Nanobody variants against UPF0201 protein ENI50_01985

The target was UPF0201 protein ENI50_01985 from Euryarchaeota.

Target sequence: MFSMRVKTRVYPTESEEKVKRALKNIFDIEFKMENDYIIGESEKIENLDILKEKLKNQAIRDSARSIFLKNLVEKKLKFNLNKQAAFVGVVNFLEESKLGVIEVEIESDNVMKIVDLIAPSTLQNEHF

Starting nanobody, numbered sequentially along the chain: QVQLQESGGGLVQAGGSLKLSCTASGLTFIFYTMGWFRQIARKKREFVASIGVIDPKINYLDSVKGRFIISRDDAKNTLYLQMNSLKPEDTAVYYCAAGGVLKTGSGVEDYDYWGQGTQVTVSS

Co-folded model of the target and the binder:
């Protein structure tokens, strides 16, 4: 079992189109406007592929892994992303911002495997 | 803590030039549209210029277009305003401002962080 939910508020001074683009830069899933929020949901693990590749290309897999391990509770992984960073195609973690955040929740029967998939350790203890 | 700090203001003769700087700390500069506003005593803050991030769109107040040049140095987290052909009516406190790239407009409400301001005085 795998599910993910991505949610962010669209503030009155923000462009709905730009907020959707920011979300699509990180998560290639369908997003819909519900009241003043944009919400996307998926049961497909491959919809984490963009996030995985960005963590690798930005050389932040070890710091992301540390954040993920700290935010694991039972079968759930929760973390927040910077909305402005996402618009410029950058993954940037933060807990809160007066400009809002992208809220990400992942649930899995084996959530540790999800962490290993998207943020594998770069410390290689090969052949020991 | 986000901080925007303006510098470069002062007294100048009409027709002269000044270059304002604004150094940002506590934010990642490339996530923000940067702008300059000015405030003449007893009036509302007035948009002067803005510069975006990617394929940067630059906007100017009509009355300064052709005289003022906005620029940014993302490596130094610094915003600039080159002010040429200054007129007495350009006398104001000039403010640096930062707004998230997701904003739709160029009004005061579209900017989330503000500097303390620097005085520019243009004498006749």
């Amino acid at each position: 079992m795998f599910s993910m939910r991505v949610k962010t508020r669209v503030y009155p001074t923000e462009s709905e189109e730009k907020v959707k683009r920011a979300l699509k830069n990180i998560f290639d899933i369908e997003f819909k406007m519900e009241n003043d929020y944009i919400i996307g949901e998926s049961e497909k693990i491959e919809n984490l592929d963009i996030l995985k590749e960005k963590l690798k290309n930005q050389a932040i897999r070890d710091s992301a892994r540390s954040i993920f391990l700290k935010n694991l509770v039972e079968k759930k992984l929760k973390f927040n992303l910077n909305k402005q960073a996402a618009f410029v195609g950058v993954v940037n973690f933060l807990e809160e911002s007066k400009l809002g955040v992208i809220e990400v929740e992942i649930e899995s029967d084996n959530v540790m495997k999800i962490v290993d998939l998207i943020a594998p350790s770069t410390l290689q203890n090969e052949h020991f | 803590q986000v901080q925007l700090q303006e510098s470069g203001g002062g007294l100048v003769q009409a027709g002269g030039s000044l270059k304002l700087s604004c150094t940002a700390s506590g934010l990642t500069f490339i996530f923000y549209t940067m702008g300059w506003f000015r405030q003449i005593a007893r009036k509302k803050r007035e948009f002067v210029a803005s510069i975006g991030v990617i394929d940067p769109k630059i906007n100017y107040l009509d009355s300064v277009k052709g005289r003022f040049i906005i620029s940014r140095d993302d490596a130094k987290n610094t915003l600039y305003l080159q002010m040429n052909s200054l007129k007495p009516e350009d006398t104001a406190v000039y403010y640096c401002a930062a707004g998230g790239v997701l904003k739709t407009g160029s009004g005061v409400e579209d900017y989330d962080y503000w500097g303390q301001g620097t005085q520019v005085t243009v004498s006749s």

Every structure and outcome here was computed, and none was measured in a laboratory.

The first variant put serine in place of Gly100 and phenylalanine in place of Leu102 in the binder's CDR3. Gly100 had grazed the target's Gln84 and Leu99, while Leu102 lay against its Glu14, Lys18, Val19, Lys83 and Phe87. Predicted binding increased, and this became the reference. Ser100 hydrogen-bonded to the target's Glu14 and Gln84, and Phe102 additionally reached Ala22 and Gln84. Either the new hydroxyl or a better-filled pocket could have helped.

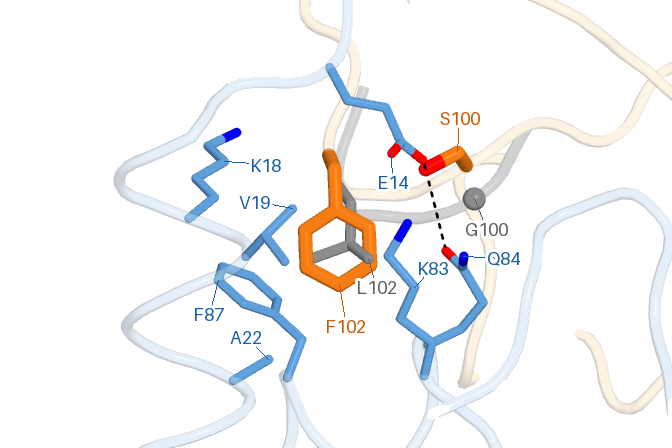
Ser100 and Phe102 by target Glu14, Ala22, Gln84 and Phe87, with old side chains gray, new ones orange and target residues blue. These views use one predicted model apiece and draw its polar contacts as dashes; some don't hold up in repeat predictions, and the text doesn't count them.

Next came isoleucine in place of Tyr32 in CDR1, which touched the target's Gln84 and Leu99, and tryptophan in place of Val53 in CDR2, which touched its Phe87 and Val88. Modelled binding got worse. Ile32 kept only Gln84, and Trp53 merely brushed Val88. Both positions lost hydrophobic packing, so either could have been responsible.

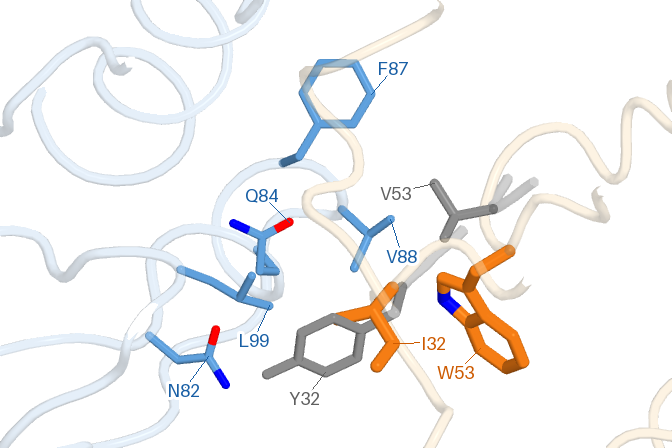
Ile32 and Trp53 with target Gln84, Phe87, Val88 and Leu99.

Tyrosine in place of the pocket residue Phe102 was paired with leucine in place of Tyr113, a CDR3 residue resting on the target's Lys98 and Leu99. The binder's hold was predicted to loosen. Tyr102 preserved the packing and added a hydrogen bond to the target's Lys83 backbone, but Leu113 made no lasting contact, making the missing ring at 113 the likelier cause.

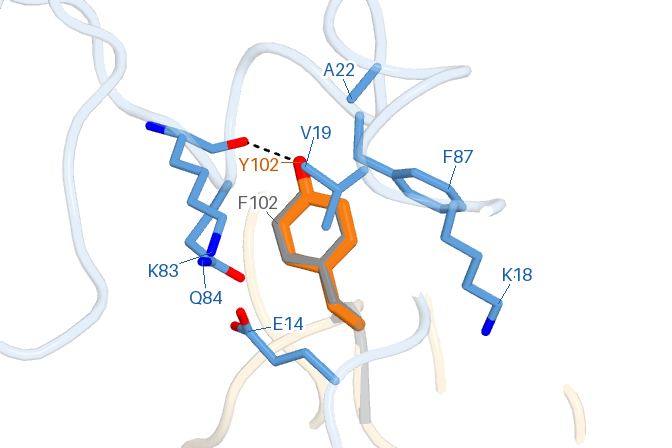
Tyrosine in place of Phe102, among target Lys18, Ala22, Lys83 and Phe87.

Another variant carried isoleucine in place of Phe31 and arginine in place of Lys103. Phe31, in CDR1, had covered the target's Gln84, Ala85, Val88, Val90 and Asn92, whereas Lys103 touched only Glu14. The pair appeared highly unfavorable in the model. Arg103 gained a hydrogen bond to the target's Thr13, but Ile31 retained just Gln84 and Ala85, probably because a short, branched side chain could not span this largely nonpolar patch.

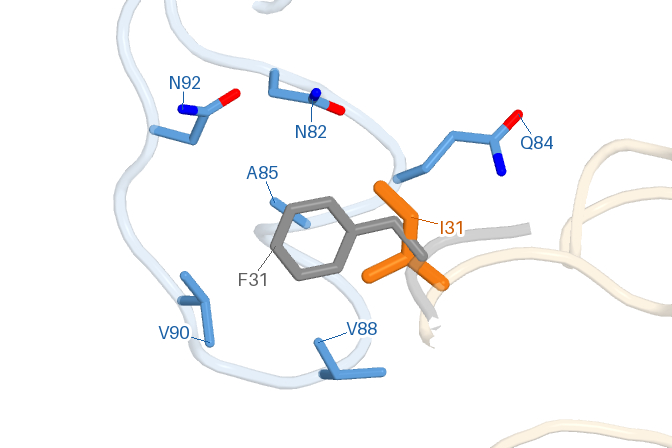
Isoleucine in place of Phe31, by target Gln84, Ala85, Val88 and Val90.

Valine in place of Gly99, which had no stable target contact, accompanied leucine in place of Phe102 in the pocket. The modelled complex was seemingly weaker. Val99 reached nothing, Leu102 fell short of the target's Ala22, and the binder's Ser100 lost its bond to Glu14. An underfilled pocket or a less flexible loop could explain this.

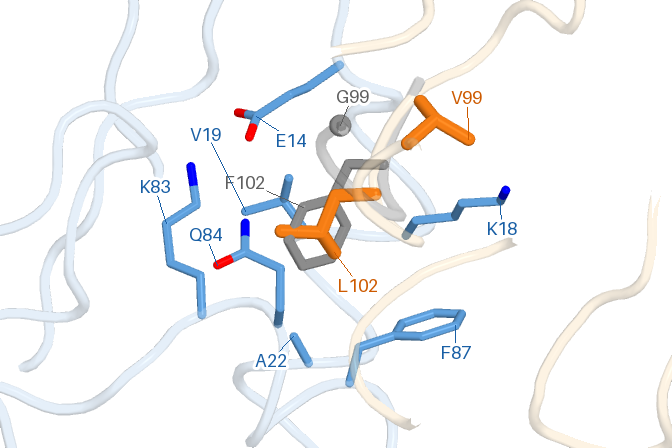
Val99 and Leu102 with target Glu14, Ala22, Lys83 and Phe87.

Tyrosine in place of the pocket's Phe102 returned, now with tryptophan in place of Tyr113, which lay on the target's Lys98 and Leu99. Binding was expected to increase, and the variant became the reference. Tyr102 again bonded to the target's Lys83 backbone, and Trp113 kept both contacts. Since only position 113 distinguished this from the Leu113 variant, a broad aromatic face apparently suited that surface better.

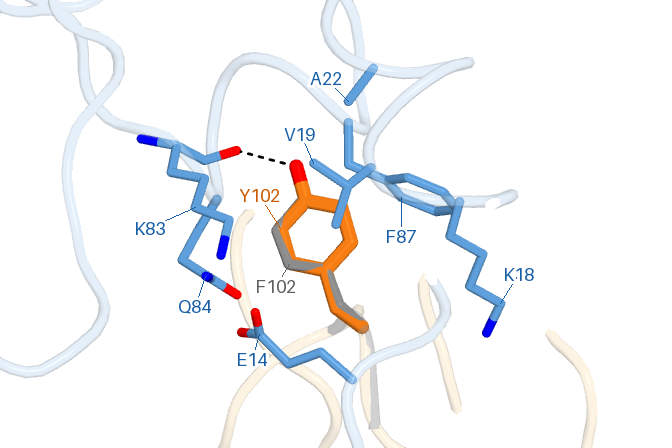
Tyrosine in place of Phe102, by target Val19, Ala22, Lys83 and Phe87.

Tyrosine in place of Ser100 was combined with proline in place of Asp112. Ser100 had hydrogen-bonded to the target's Glu14 and Gln84, and Asp112 had touched Leu99 while its backbone bonded to Lys98. Predicted binding got much worse, and no reliable binding mode emerged. Tyrosine may have crowded its site, or proline, which restricts the backbone and lacks an amide hydrogen, may have disturbed the loop.

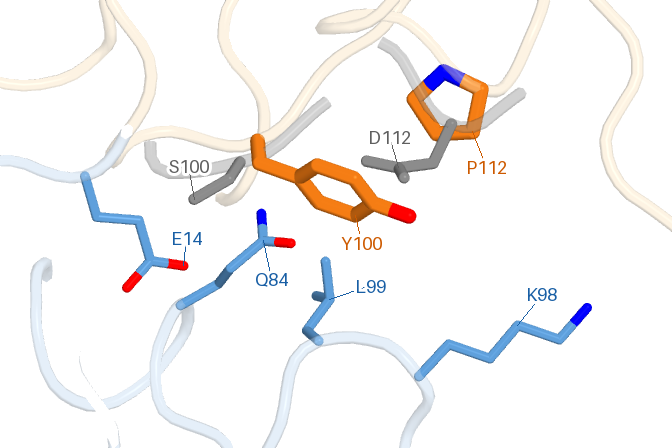
Tyr100 and Pro112 with target Glu14, Gln84, Lys98 and Leu99.

Alanine in place of Asp112, the neighbor of the target's Lys98 and Leu99, was then tried alone. The predicted hold tightened, making this the reference. Ala112 kept the backbone bond and packed against both residues. The binder's Tyr32 gained a hydrogen bond to the target's Asn82, although Ser100 lost one to Gln84 and Trp113 lost contact with Lys98. A methyl group plausibly suited these aliphatic surfaces better than a carboxylate, which is costly to strip of water.

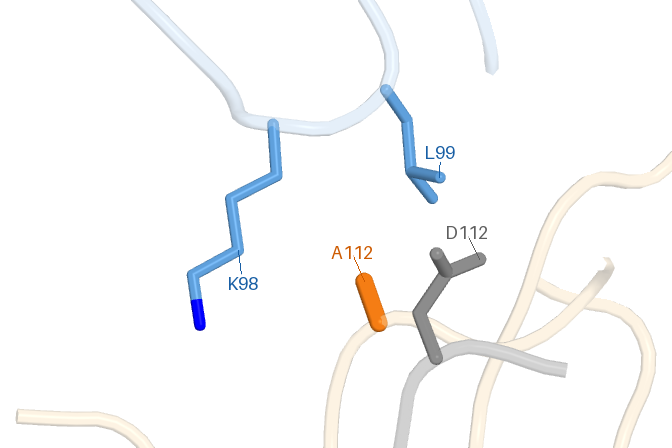
Alanine in place of Asp112, beside target Lys98 and Leu99.

Proline in place of Tyr32, which contacted the target's Asn82, Gln84 and Leu99, came with phenylalanine in place of Tyr102, whose hydroxyl bonded to the Lys83 backbone. The combination was predicted to be very unfavorable, and the binder could not be placed reliably. Phe102 had been accommodated before, so suspicion fell on proline, which removed a ring and could have distorted CDR1.

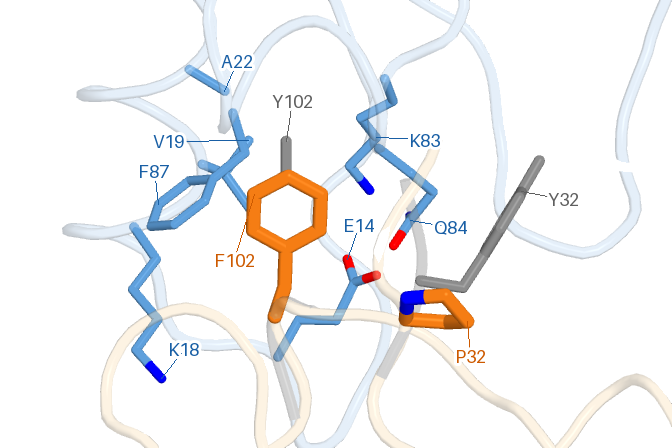
The Pro32 and Phe102 variant with target Glu14, Lys18, Lys83 and Phe87.

Phenylalanine in place of Tyr102 was tested by itself, removing the hydroxyl that met the target's Lys83. The modelled complex seemed about as strong as the reference, which was kept. The pocket packing survived, while that hydrogen bond disappeared, as did one from the binder's Val101 backbone to the target's Lys18. The ring evidently mattered more than its hydroxyl, and proline was further implicated in the preceding result.

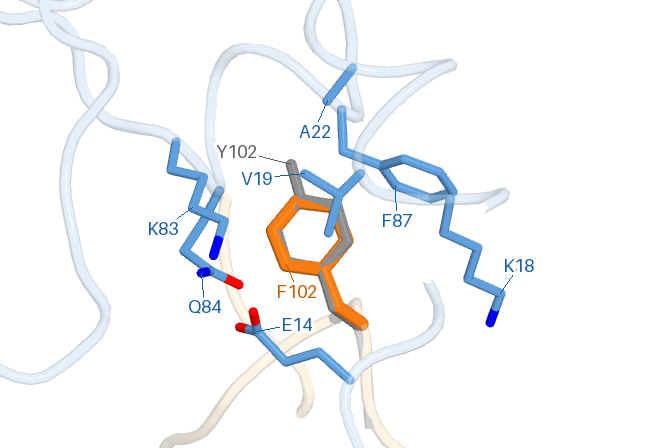
Phenylalanine in place of Tyr102, among target Lys18, Ala22, Lys83 and Phe87.

Histidine in place of Phe31 altered the ring covering the target's Gln84, Ala85, Val88, Val90 and Asn92. Binding was expected to decrease sharply. His31 found no steady partner, the binder shifted, and its backbone bonds to the target's Lys18 and Lys98 vanished. This single mutation suggested that a smaller, polar ring could not substitute on so hydrophobic a patch.

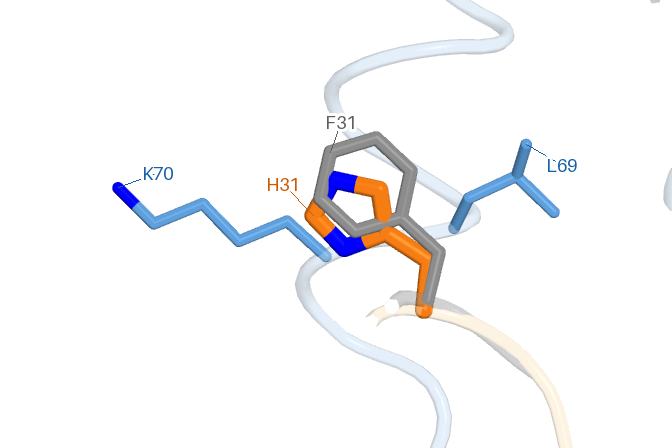
Histidine in place of Phe31, with the old binder laid onto the new pose and target Leu69 and Lys70 drawn.

Phenylalanine in place of the pocket's Tyr102 was next joined by proline in place of Thr104, which had no persistent target contact. Predicted binding stayed about where it was, and the reference stood. Phe102 behaved as it had alone, and Pro104 only skimmed the target's Thr13. Position 104 was probably peripheral enough to tolerate proline.

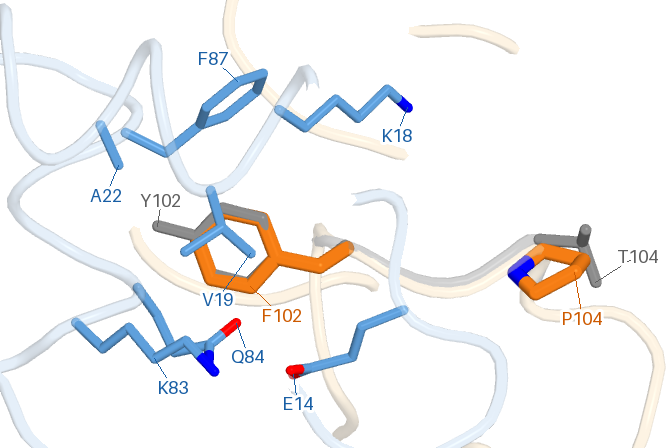
The Phe102 and Pro104 variant with target Glu14, Lys18, Lys83 and Phe87.

Tryptophan in place of Tyr32 replaced a residue that hydrogen-bonded to the target's Asn82 and packed against Gln84 and Leu99. The hold was predicted to loosen. Trp32 kept the packing but not the bond, and the binder's Ala112 lost its contacts with the target's Lys98. The indole presumably could not reproduce the position of tyrosine's hydroxyl, and its bulk may have nudged CDR3.

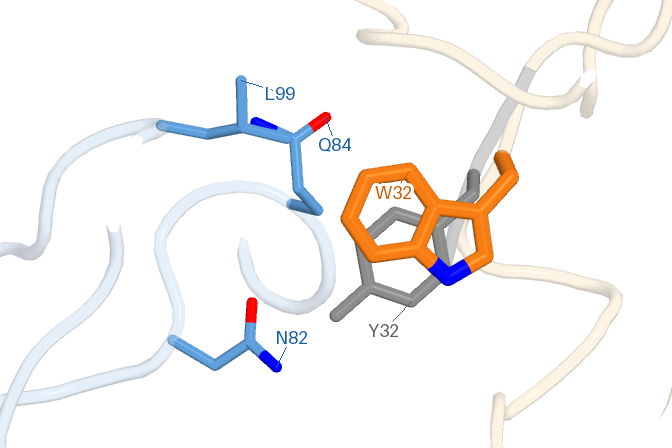
Tryptophan in place of Tyr32, beside target Asn82, Gln84 and Leu99.

Leucine in place of Phe31, on the patch around the target's Val88, was paired with asparagine in place of Lys103, which touched Glu14. In the model this was strongly unfavorable. Leu31 reached only the target's Ala85 and Val88, and Asn103 made glancing contacts with Thr13 and Glu14. The shrunken footprint at 31 recalled isoleucine, though losing a positive charge beside glutamate may also have counted.

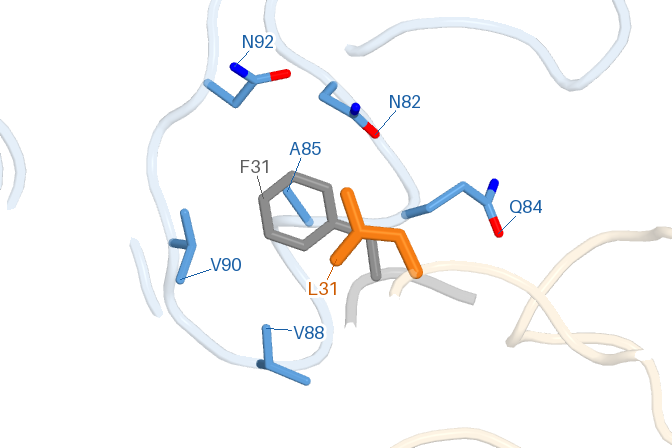
Leucine in place of Phe31, by target Ala85, Val88, Val90 and Asn92.

Tryptophan in place of Tyr102 in the pocket came with leucine in place of Trp113, which rested on the target's Leu99. The prediction was of a far weaker binder, with no dependable pose. The indole may have overfilled the pocket, but Leu113 had already appeared in a poorer variant, so the two effects could not be separated.

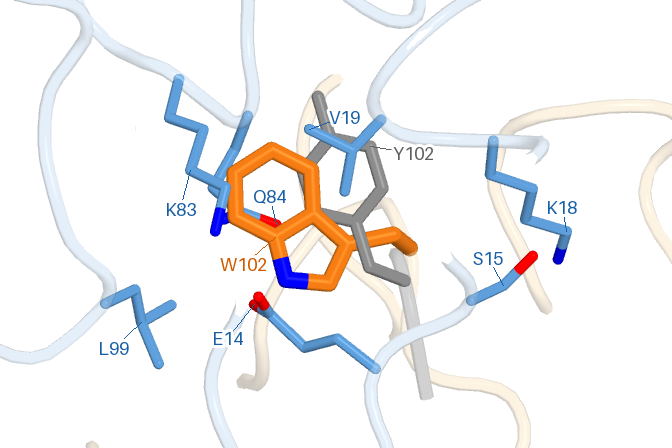
The Trp102 variant laid onto the earlier design's pose, with target Glu14, Lys18, Lys83 and Gln84.

Methionine in place of Phe31, on the Val88 patch of the target, accompanied asparagine in place of Ser100, by now barely in contact with its Glu14, Gln84 and Leu99. Binding was expected to decrease. Asn100 hydrogen-bonded to the target's Glu14 and Gln84, but Met31 touched only Ala85. The new bonds apparently did not make up for the lost ring.

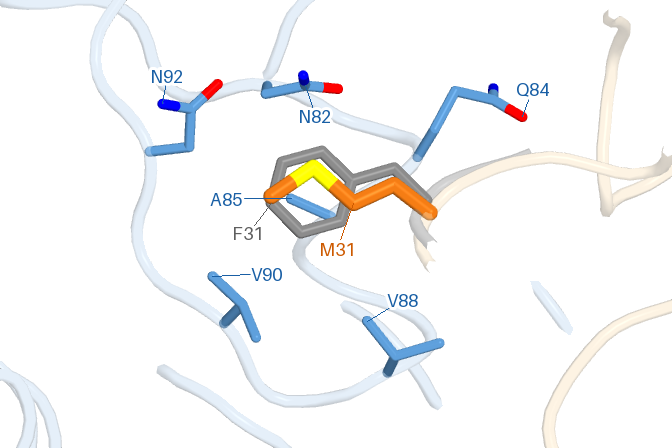
Methionine in place of Phe31, by target Gln84, Ala85, Val88 and Val90.

The best design was the Ala112 variant, which also carried Ser100, Tyr102 and Trp113. It had a confidently modelled interface and was predicted to bind far better than the starting nanobody.

Final sequence: QVQLQESGGGLVQAGGSLKLSCTASGLTFIFYTMGWFRQIARKKREFVASIGVIDPKINYLDSVKGRFIISRDDAKNTLYLQMNSLKPEDTAVYYCAAGSVYKTGSGVEDYAWWGQGTQVTVSS

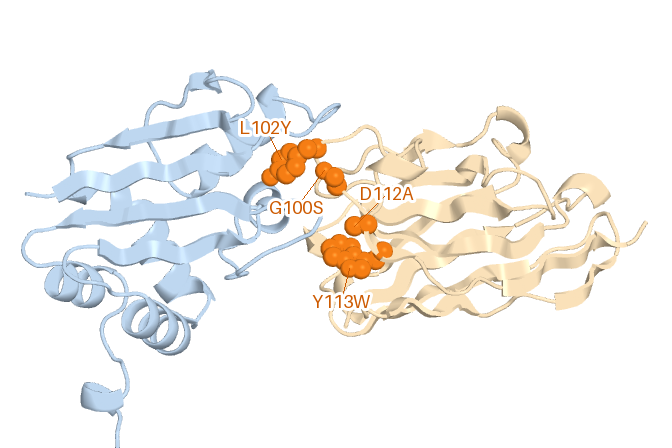
The final complex, with the target pale blue, the binder pale orange and side chains that differ from the start as orange spheres.

For this target, the predictions favored an interface built on aromatic binder residues. They preferred Phe31 across the target's Ala85, Val88 and Val90, Tyr32 reaching its Asn82 and Leu99, and either phenylalanine or tyrosine at 102 in the pocket lined by Lys18, Val19, Ala22, Lys83 and Phe87. Against the target's Lys98 and Leu99, they favored small, uncharged Ala112 followed by an aromatic residue, with tryptophan in the best design. The binder's Val53, Ile54 and Val101 supplied hydrophobic packing around the target's Phe87, and serine served at 100.

The clearest things to avoid were histidine at binder position 31 and tryptophan or proline at 32. With less certainty, because they came paired with other mutations, the predictions also disfavored aliphatic residues at 31, leucine at 113, proline at 112, and bulkier rings at 53, 100 and 102.